# Supplementary Note: Sequential Mutations in a Nanobody Against a DUF5675 Domain-Containing Protein

The target was a DUF5675 domain-containing protein from Planctomycetota.

Target sequence: MAAVTKNYRVDGRDDYTLTYQKKWNGTYEIHCSRHPHNPQSRSMNDCHLGSDGKVCVASGKEPRSLDKAKAIGMAFAEGYSHYVRTGIFPNGAKRVNV

Starting nanobody, numbered sequentially along the chain: QVQLQESGGGLVQAGDSLRLSCTTSGSTFILFAMGWFRQAPGEEREFGASIDVFGSENYADSVKGRFTISRDNAKNTVYLQMNSLKAEDTAVYYCAALDIARRSRGGEYNYWGQGTQVTVSS

Backbone model:
């Protein structure tokens, strides 16, 4: 099975290696083998990265094209770089307080 | 430059349903977290719902269970399905986009639409 690997640098400082692998069911998995150190919570709900290096996508929302998988991978890299420094993964949710 | 255009607002009766749409102009929609906010006269703008790039949805308590956010990446469109509308839902509804790649303090939204009026009569 063919896999595509891309290197990506966020803010000129954070390096990512993302591998996009097409599965037998037509969806793509996104694996991140290189990323900055995470001093924050490593919960998948907080950081979107599993302990096995898989980028977590909501059930039923898995990408079915390489272009969509790459877009998600890039958004993950940008959000993760912010998260490791602030503890906030940008997701658009806002609370009334704080 | 990204532009957001809301549609689907109007006057409805309490208990009715209404679907708002927001279409983005630009090539980067899939990279945005999308949100809906609302502002009643004399009040501060408040968060209603968001959907992130991973497909996860978030809702304010005041609309949870009644409103549903969804996105159609092929059409560069985000929707807000509003069911069981109440007079308290009367407001201008704003579509917003968060471009994760652009720096913003505290995850603030980068782009805003002009708003669409929703009026719910009793």
């Amino acid at each position: 099975m063919a896999a595509v690997t891309k290197n990506y640098r966020v803010d000129g400082r954070d390096d990512y290696t993302l591998t996009y692998q097409k599965k037998w069911n037509g969806t793509y998995e996104i694996h991140c083998s290189r990323h900055p150190h995470n001093p924050q919570s490593r919960s998948m709900n907080d950081c979107h990265l599993g302990s096995d290096g898989k980028v977590c996508v909501a059930s039923g929302k898995e990408p079915r094209s390489l272009d969509k998988a790459k877009a998600i991978g890039m958004a993950f890299a940008e959000g993760y770089s912010h998260y490791v420094r602030t503890g906030i993964f940008p997701n658009g949710a806002k609370r009334v307080n704080v | 430059q990204v532009q957001l255009q809301e549609s689907g607002g109007g006057l409805v009766q309490a208990g009715d349903s209404l679907r708002l749409s927001c279409t983005t102009s630009g090539s980067t929609f899939i990279l945005f977290a999308m949100g809906w906010f609302r502002q009643a006269p004399g009040e501060e703008r408040e968060f209603g719902a968001s959907i992130d790039v991973f497909g996860s949805e978030n809702y304010a308590d005041s609309v949870k269970g009644r409103f549903t956010i969804s996105r159609d990446n092929a059409k560069n469109t985000v929707y807000l399905q509003m069911n069981s509308l109440k007079a308290e839902d009367t407001a201008v509804y704003y579509c917003a986009a968060l471009d994760i790649a652009r720096r913003s303090r505290g995850g603030e939204y980068n782009y805003w639409g002009q708003g669409t009026q929703v009026t719910v009569s009793s």

All structures and all effects on binding described here were computed with a structure prediction model; none was measured in a laboratory.

## V53F and I100M

The first design changed two hydrophobic nanobody residues. Val53, in CDR2, packed against target Ala75; Ile100, in CDR3, packed against target Ala75 and Pro90. With V53F and I100M together, predicted binding was reduced, so the starting nanobody remained the best design so far. The model did not place either new side chain reliably, so their contacts cannot be read. Phe is bulkier than Val and may have fitted poorly beside Ala75, but the two mutations were not separated.

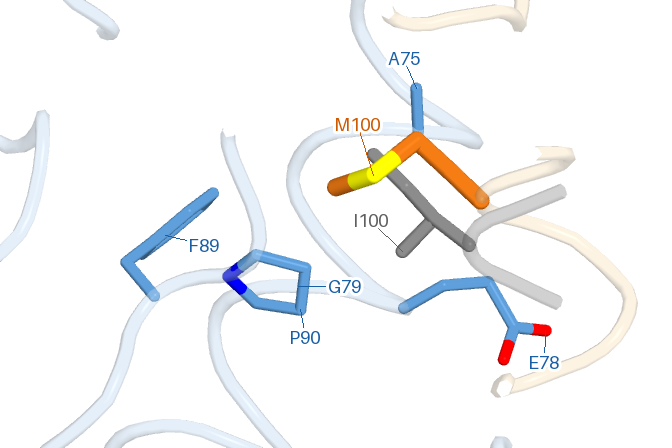
Close-up of I100M near target Ala75, Glu78, Gly79, Phe89 and Pro90, with the old side chain in gray, the new one in orange and target residues in blue. Only one of the repeated predictions is pictured each time, with dashes for its possible hydrogen bonds; the description keeps to bonds found in a majority of the models.

## G55A, S56V and S104N

This design altered three small residues at the edge of the interface. In CDR2, Gly55 lay near target Ala58 and Lys61, and Ser56 made only slight contact with Ala58. In CDR3, Ser104 just reached target His82. Predicted binding was unchanged, and the mutations were not carried forward. Ala55 packed against Lys61, Val56 stayed at the margin of Ala58, and Asn104 held no lasting contact. Nanobody Arg103 also came close to target Arg13, a pairing of like charges that may have offset the small gain in packing.

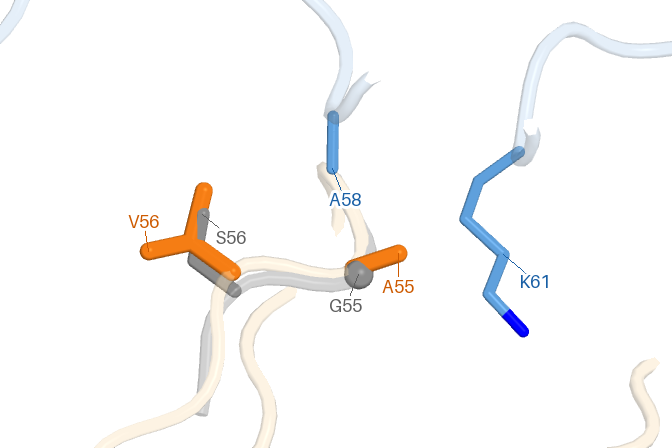
Close-up of G55A and S56V beside target Ala58 and Lys61.

## L98R and A101P

Both mutations fell in CDR3. Leu98 packed against target Pro90, and Ala101 against target Glu78. The replacements were a long, positively charged Arg and a rigid Pro. Predicted affinity decreased, and the best design so far was kept. Neither new residue had a dependable position in the model. One plausible reason is that a charged side chain suited the contact with Pro90 less well than hydrophobic Leu did, although A101P may have contributed equally.

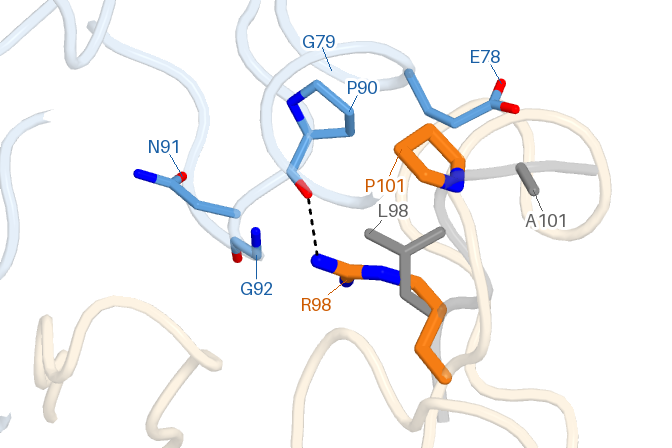
Close-up of A101P and L98R near target Glu78, Gly79, Pro90, Asn91 and Gly92.

## E108L

This single mutation replaced a negatively charged CDR3 residue with a hydrophobic one. Glu108 sat at the fringe of the interface, within slight reach of target Lys94. Computed binding stayed level, and Glu108 was retained. Leu108 formed no lasting contact with the target. The opposite charges of Glu108 and Lys94 probably contributed little, since the original contact was already marginal.

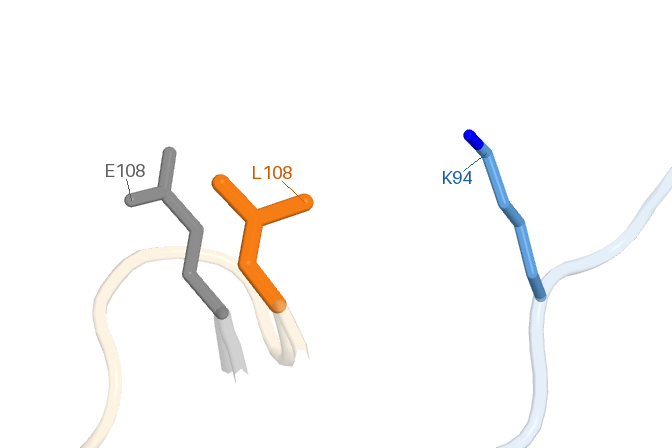
Close-up of E108L beside target Lys94.

## N58V, S104G and Y109H

Here one CDR2 residue and two CDR3 residues changed. Asn58 packed against target Ala93, and Ser104 lay at the margin of His82. Tyr109 packed on target Gly92, and its side chain also hydrogen-bonded to the Gly92 backbone. The combination was predicted to diminish binding and was set aside. The model gave no reliable arrangement for any of the three new residues. Loss of the Tyr109 hydrogen bond may have mattered, but this design could not isolate it.

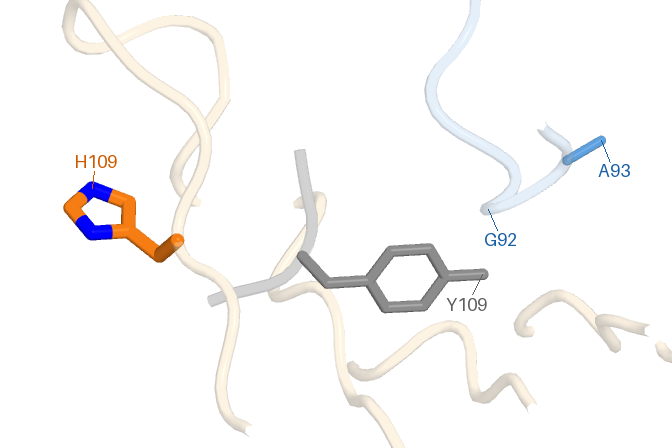
Close-up of Y109H near target Gly92 and Ala93, with the variant laid onto the earlier design's pose.

## S56Y and A101F

This design placed aromatic residues at two positions that had held small ones. Ser56, in CDR2, made only slight contact with target Ala58, while Ala101, in CDR3, packed against Glu78. Predicted affinity increased by a large margin, and the pair became the best design so far. Tyr56 packed across target His48, Cys56, Val57 and Ala58, and Phe101 reached Met74 as well as Glu78. Nearby, Val53 gained contact with Ile72, and Ile100 with Gly79. The larger aromatic surfaces probably helped, though the share due to each mutation is unknown.

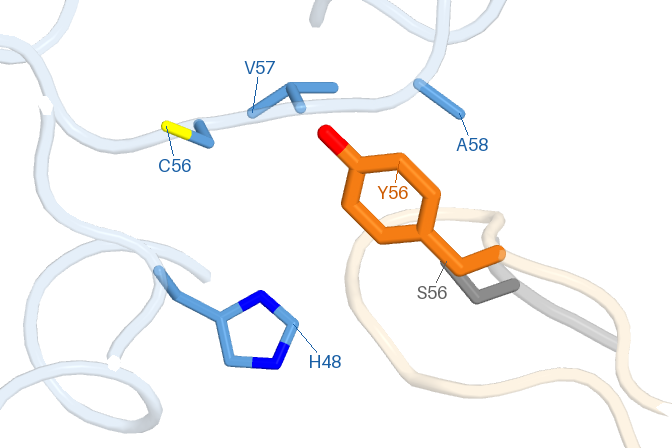
Close-up of S56Y among target His48, Cys56, Val57 and Ala58.

## L31F

A single CDR1 mutation was made on top of Tyr56 and Phe101. Leu31 packed against target Ala71. L31F was predicted to boost binding, and it was carried forward. Phe31 still packed on Ala71, so its own listed contact did not change. Elsewhere, the side chain of nanobody Arg103 packed on target Glu78 and hydrogen-bonded to its backbone. The larger aromatic ring may have covered more hydrophobic surface, but the contacts do not show this directly.

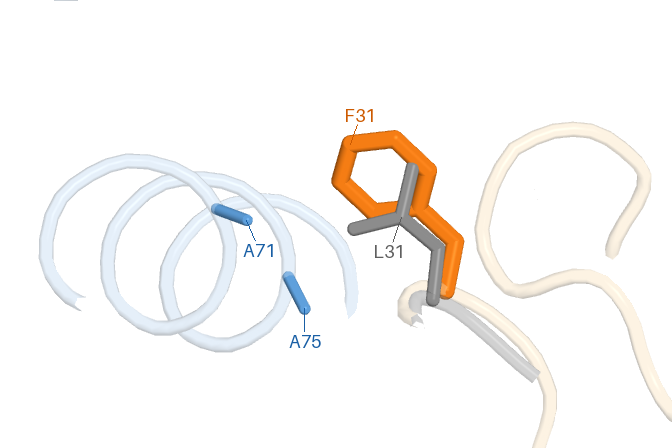
Close-up of L31F near target Ala71 and Ala75.

## L98T, F101L and R105S

All three mutations lay in CDR3. Leu98 packed against target Pro90, Phe101 against Met74 and Glu78, and the backbone of Arg105 hydrogen-bonded to His82. Computed binding went down sharply, and the previous design was retained. Thr98 packed on Gly92 instead of Pro90, Leu101 kept Glu78 but lost Met74, and Ser105 made no lasting contact. New contacts elsewhere, including a salt bridge between nanobody Glu57 and target Lys61, did not compensate. The smaller side chains at 98 and 101 probably gave up hydrophobic packing.

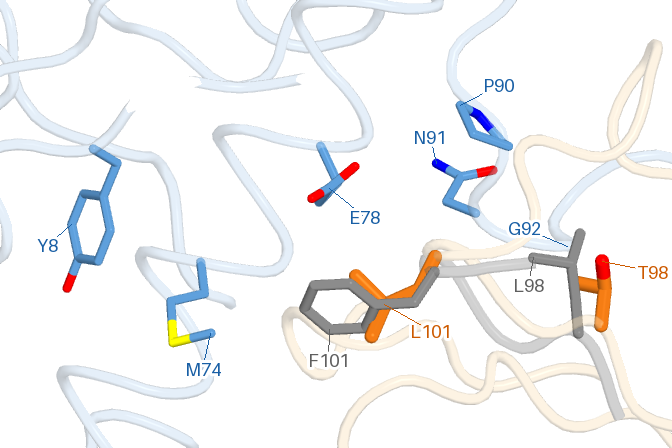
Close-up of F101L and L98T near target Tyr8, Met74, Glu78, Pro90, Asn91 and Gly92.

## I100N, R103H and Y109Q

These CDR3 mutations affected three well-connected residues. Ile100 packed on target Ala75, Glu78, Gly79 and Pro90. Arg103 formed salt bridges with Asp11 and Glu78, hydrogen-bonded to the Glu78 backbone, and packed on Glu78, His82 and Pro90. Tyr109 packed on Gly92 and hydrogen-bonded to its backbone. Predicted binding was greatly reduced, and none of the changes was kept. The new residues could not be placed with confidence. Polar Asn was probably a poor substitute for hydrophobic Ile at 100, but the separate effects remain unresolved.

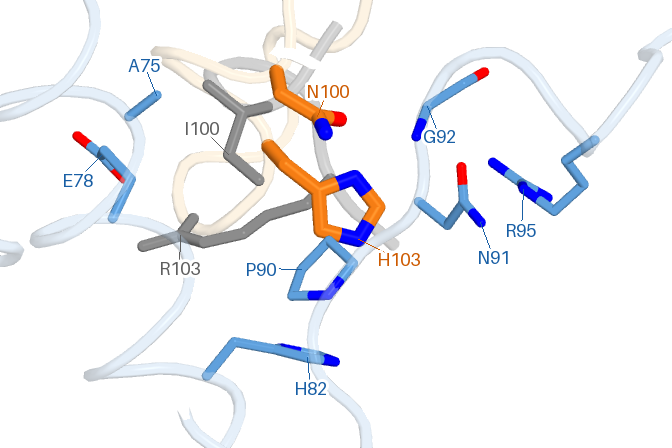
Close-up of R103H and I100N near target Ala75, Glu78, His82, Pro90, Asn91, Gly92 and Arg95.

## F54W, F101L and Y109L

Phe54, in CDR2, packed on target His48, Ile72, Phe76 and Phe89, and its backbone paired with that of Ala58. In CDR3, Phe101 packed on Met74 and Glu78, while Tyr109 packed on Gly92 and hydrogen-bonded to its backbone. The triple mutant suffered a large drop in predicted affinity and was not adopted. Trp54 kept the backbone pairing and packed on Ala75, Phe76 and Phe89, but lost His48. Leu101 made only slight contact with Glu78. Leu109 still packed on Gly92 but could not replace the hydrogen bond, a likely part of the cost.

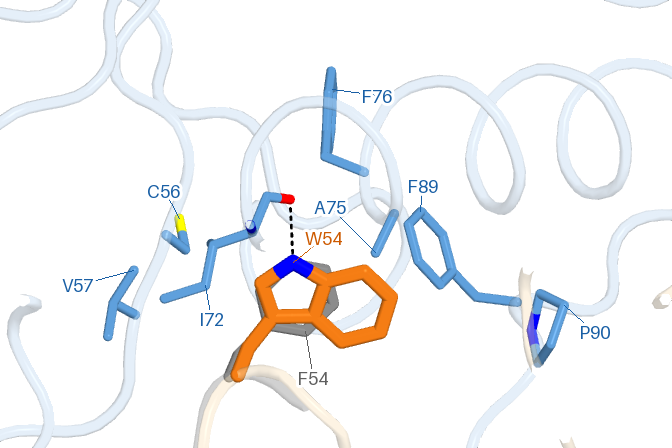
Close-up of F54W near target Cys56, Val57, Ile72, Ala75, Phe76, Phe89 and Pro90.

## Y56D, I100P and F101P

Tyr56 packed on target His48, Cys56, Val57 and Ala58, and its side chain hydrogen-bonded to the Val57 backbone. Ile100 packed on Ala75, Glu78, Gly79 and Pro90; Phe101 packed on Met74 and Glu78. With all three replaced, binding was predicted to fall steeply, and the best design so far stood. Asp56 only skirted His48 and Ala58, Pro100 made slight contact with Glu78, and Pro101 packed on Glu78 and Pro90. The whole nanobody shifted, losing the Phe31 contact with Ala71 and the Leu98 contact with Pro90. Asp, small and charged, probably could not replace the broad packing of Tyr.

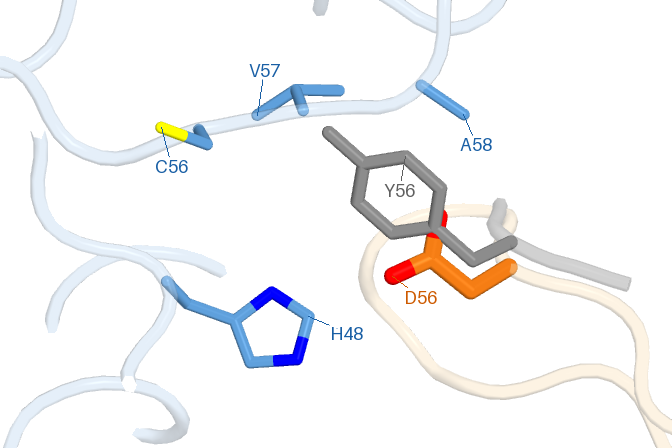
Close-up of Y56D near target His48, Cys56, Val57 and Ala58.

## F54L

This design tested Phe54 alone, with its packing on target His48, Ile72, Phe76 and Phe89 and its backbone pairing with Ala58. Computed binding went down by a large margin, and Phe54 was kept. Leu54 retained the backbone pairing and the contacts with His48 and Phe76, but lost Ile72 and Phe89. New hydrogen bonds from nanobody Ser50 and Asp52 did not make up the difference. Leu is smaller than Phe and has no aromatic ring, which probably left this hydrophobic site less well filled.

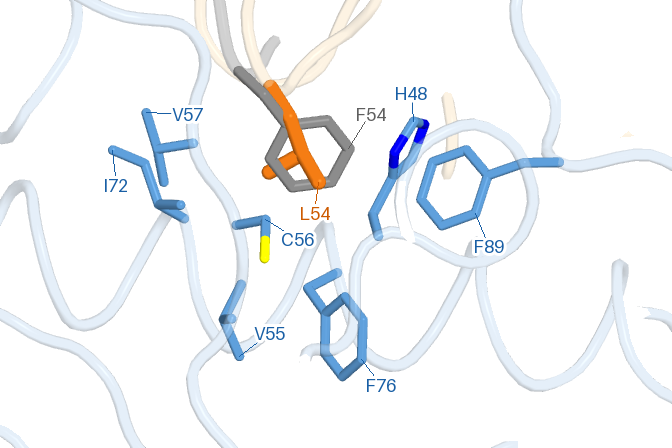
Close-up of F54L near target His48, Val55, Cys56, Val57, Ile72, Phe76 and Phe89.

## R103L

Arg103 was also changed alone. It formed salt bridges with target Asp11 and Glu78, hydrogen-bonded to the Glu78 backbone, and packed on Glu78, His82 and Pro90. The mutation was predicted to diminish binding, so Arg103 stayed. Leu103 still packed on His82 and Pro90, but the contacts with both acidic residues were gone. Loss of the positive charge is the likely reason.

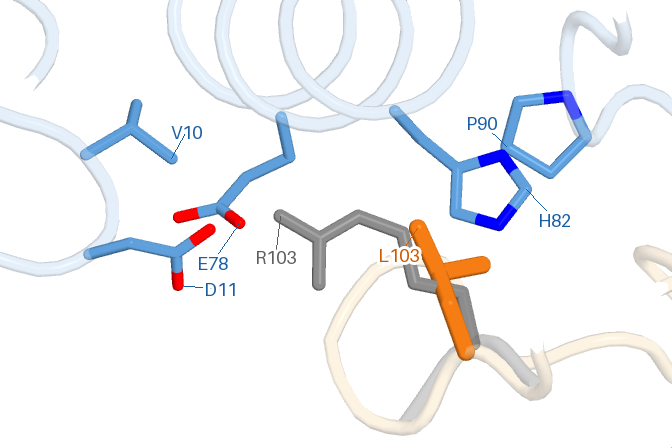
Close-up of R103L near target Val10, Asp11, Glu78, His82 and Pro90.

## I30Q, G55F and N58V

This design changed one CDR1 residue and two in CDR2. Ile30 packed on target Lys68 and Ala71, Gly55 lay near Ala58 and Lys61, and Asn58 packed on Ala93. Predicted binding was improved, and all three mutations were carried forward. Gln30 kept Ala71 but not Lys68, Phe55 packed on Lys61, and Val58 made only slight contact with Ala93. The added surface of Phe55 may have helped, but no single mutation can be credited.

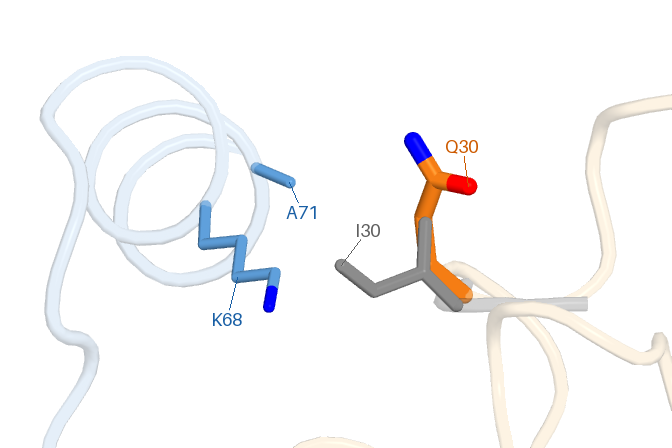
Close-up of I30Q near target Lys68 and Ala71.

## Q30F and R105L

Gln30 packed on target Ala71, and the backbone of Arg105 hydrogen-bonded to His82. With Phe at 30 and Leu at 105, predicted affinity decreased, and both original residues were retained. Yet Phe30 packed on Lys68, Ala71 and Ile72, and Leu105 preserved the backbone hydrogen bond. The contacts therefore do not explain the result.

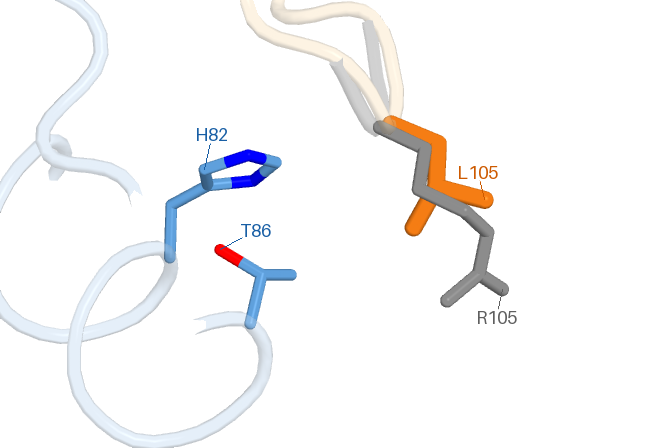
Close-up of R105L near target His82 and Thr86.

## Y109W

This single mutation exchanged one aromatic residue for another. Tyr109 packed on target Gly92 and hydrogen-bonded to its backbone. Predicted binding was strongly reduced, and Tyr109 was kept. Trp109 still packed on Gly92 but lost the hydrogen bond, as did the backbones of nanobody Ser104 and Arg105 with His82. Trp is larger and lacks the hydroxyl group of Tyr, so aromaticity alone was probably not enough.

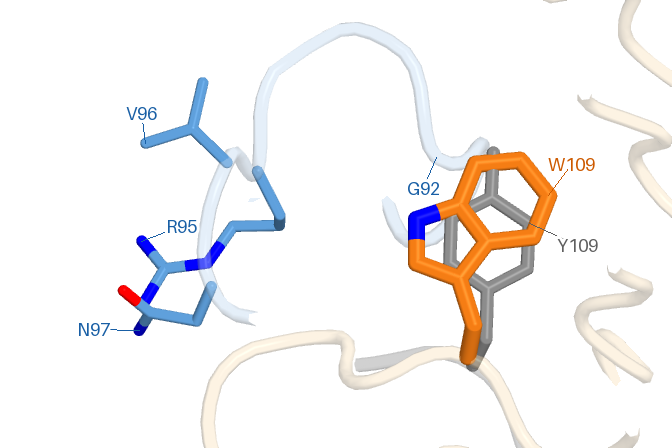
Close-up of Y109W near target Gly92, Arg95, Val96 and Asn97.

## F55G, I100S and R103L

Phe55 packed on target Lys61, and Ile100 on Ala75, Glu78, Gly79 and Pro90. Arg103 formed salt bridges with Asp11 and Glu78 and packed on Glu78, His82 and Pro90. Replacing all three was predicted to weaken binding severely, and the design was not adopted. Gly55 made only slight contact, Ser100 kept Ala75 alone, and Leu103 packed on Ala75, Glu78 and Pro90. Removing the charge of Arg103 probably contributed, as R103L alone had also been unfavorable.

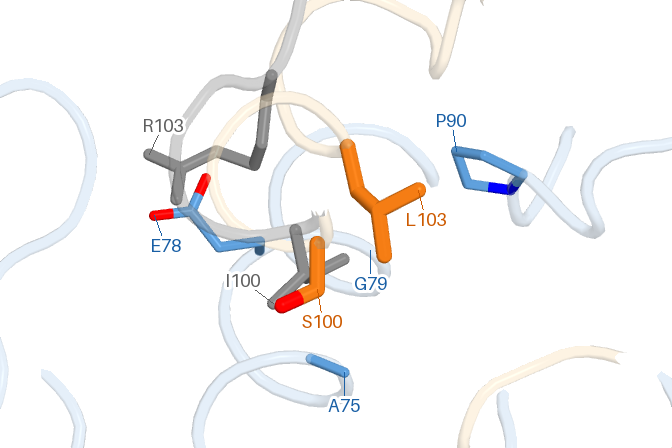
Close-up of R103L and I100S near target Ala75, Glu78, Gly79 and Pro90, with the old binder laid onto the new pose.

## Overall best design

The best design overall carried I30Q, L31F, G55F, S56Y, N58V and A101F, and its predicted binding was far better than that of the starting nanobody.

Final nanobody sequence: QVQLQESGGGLVQAGDSLRLSCTTSGSTFQFFAMGWFRQAPGEEREFGASIDVFFYEVYADSVKGRFTISRDNAKNTVYLQMNSLKAEDTAVYYCAALDIFRRSRGGEYNYWGQGTQVTVSS

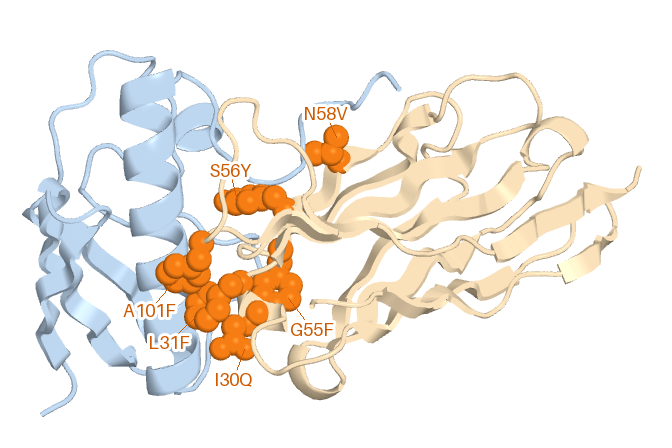
The whole final complex, with the target in pale blue, the nanobody in pale orange and the side chains that differ from the start as orange spheres.

## What this target wants from a binder

The predictions favor a large aromatic surface in CDR2. Phe54 has the clearest support: Leu alone was much worse, and Trp also fared badly, though in combination. Tyr56 is favored for its broad packing around target His48 to Ala58, while Phe55 is a reasonable but unisolated choice beside Lys61. In CDR1, Phe31 is supported by a single mutation.

In CDR3, the predictions favor a positive charge at Arg103, facing Asp11 and Glu78, and Tyr at 109, where packing and a hydrogen bond to Gly92 occur together. Hydrophobic Leu98 and Ile100 and aromatic Phe101 also appear suitable, but every test of them came in combination.

The changes to avoid are loss of charge at 103, replacement of Tyr109 even by Trp, and smaller, polar or Pro substitutions along the hydrophobic CDR3 stretch. Position 108 appears tolerant. The separate roles of Gln30 and Val58 remain open.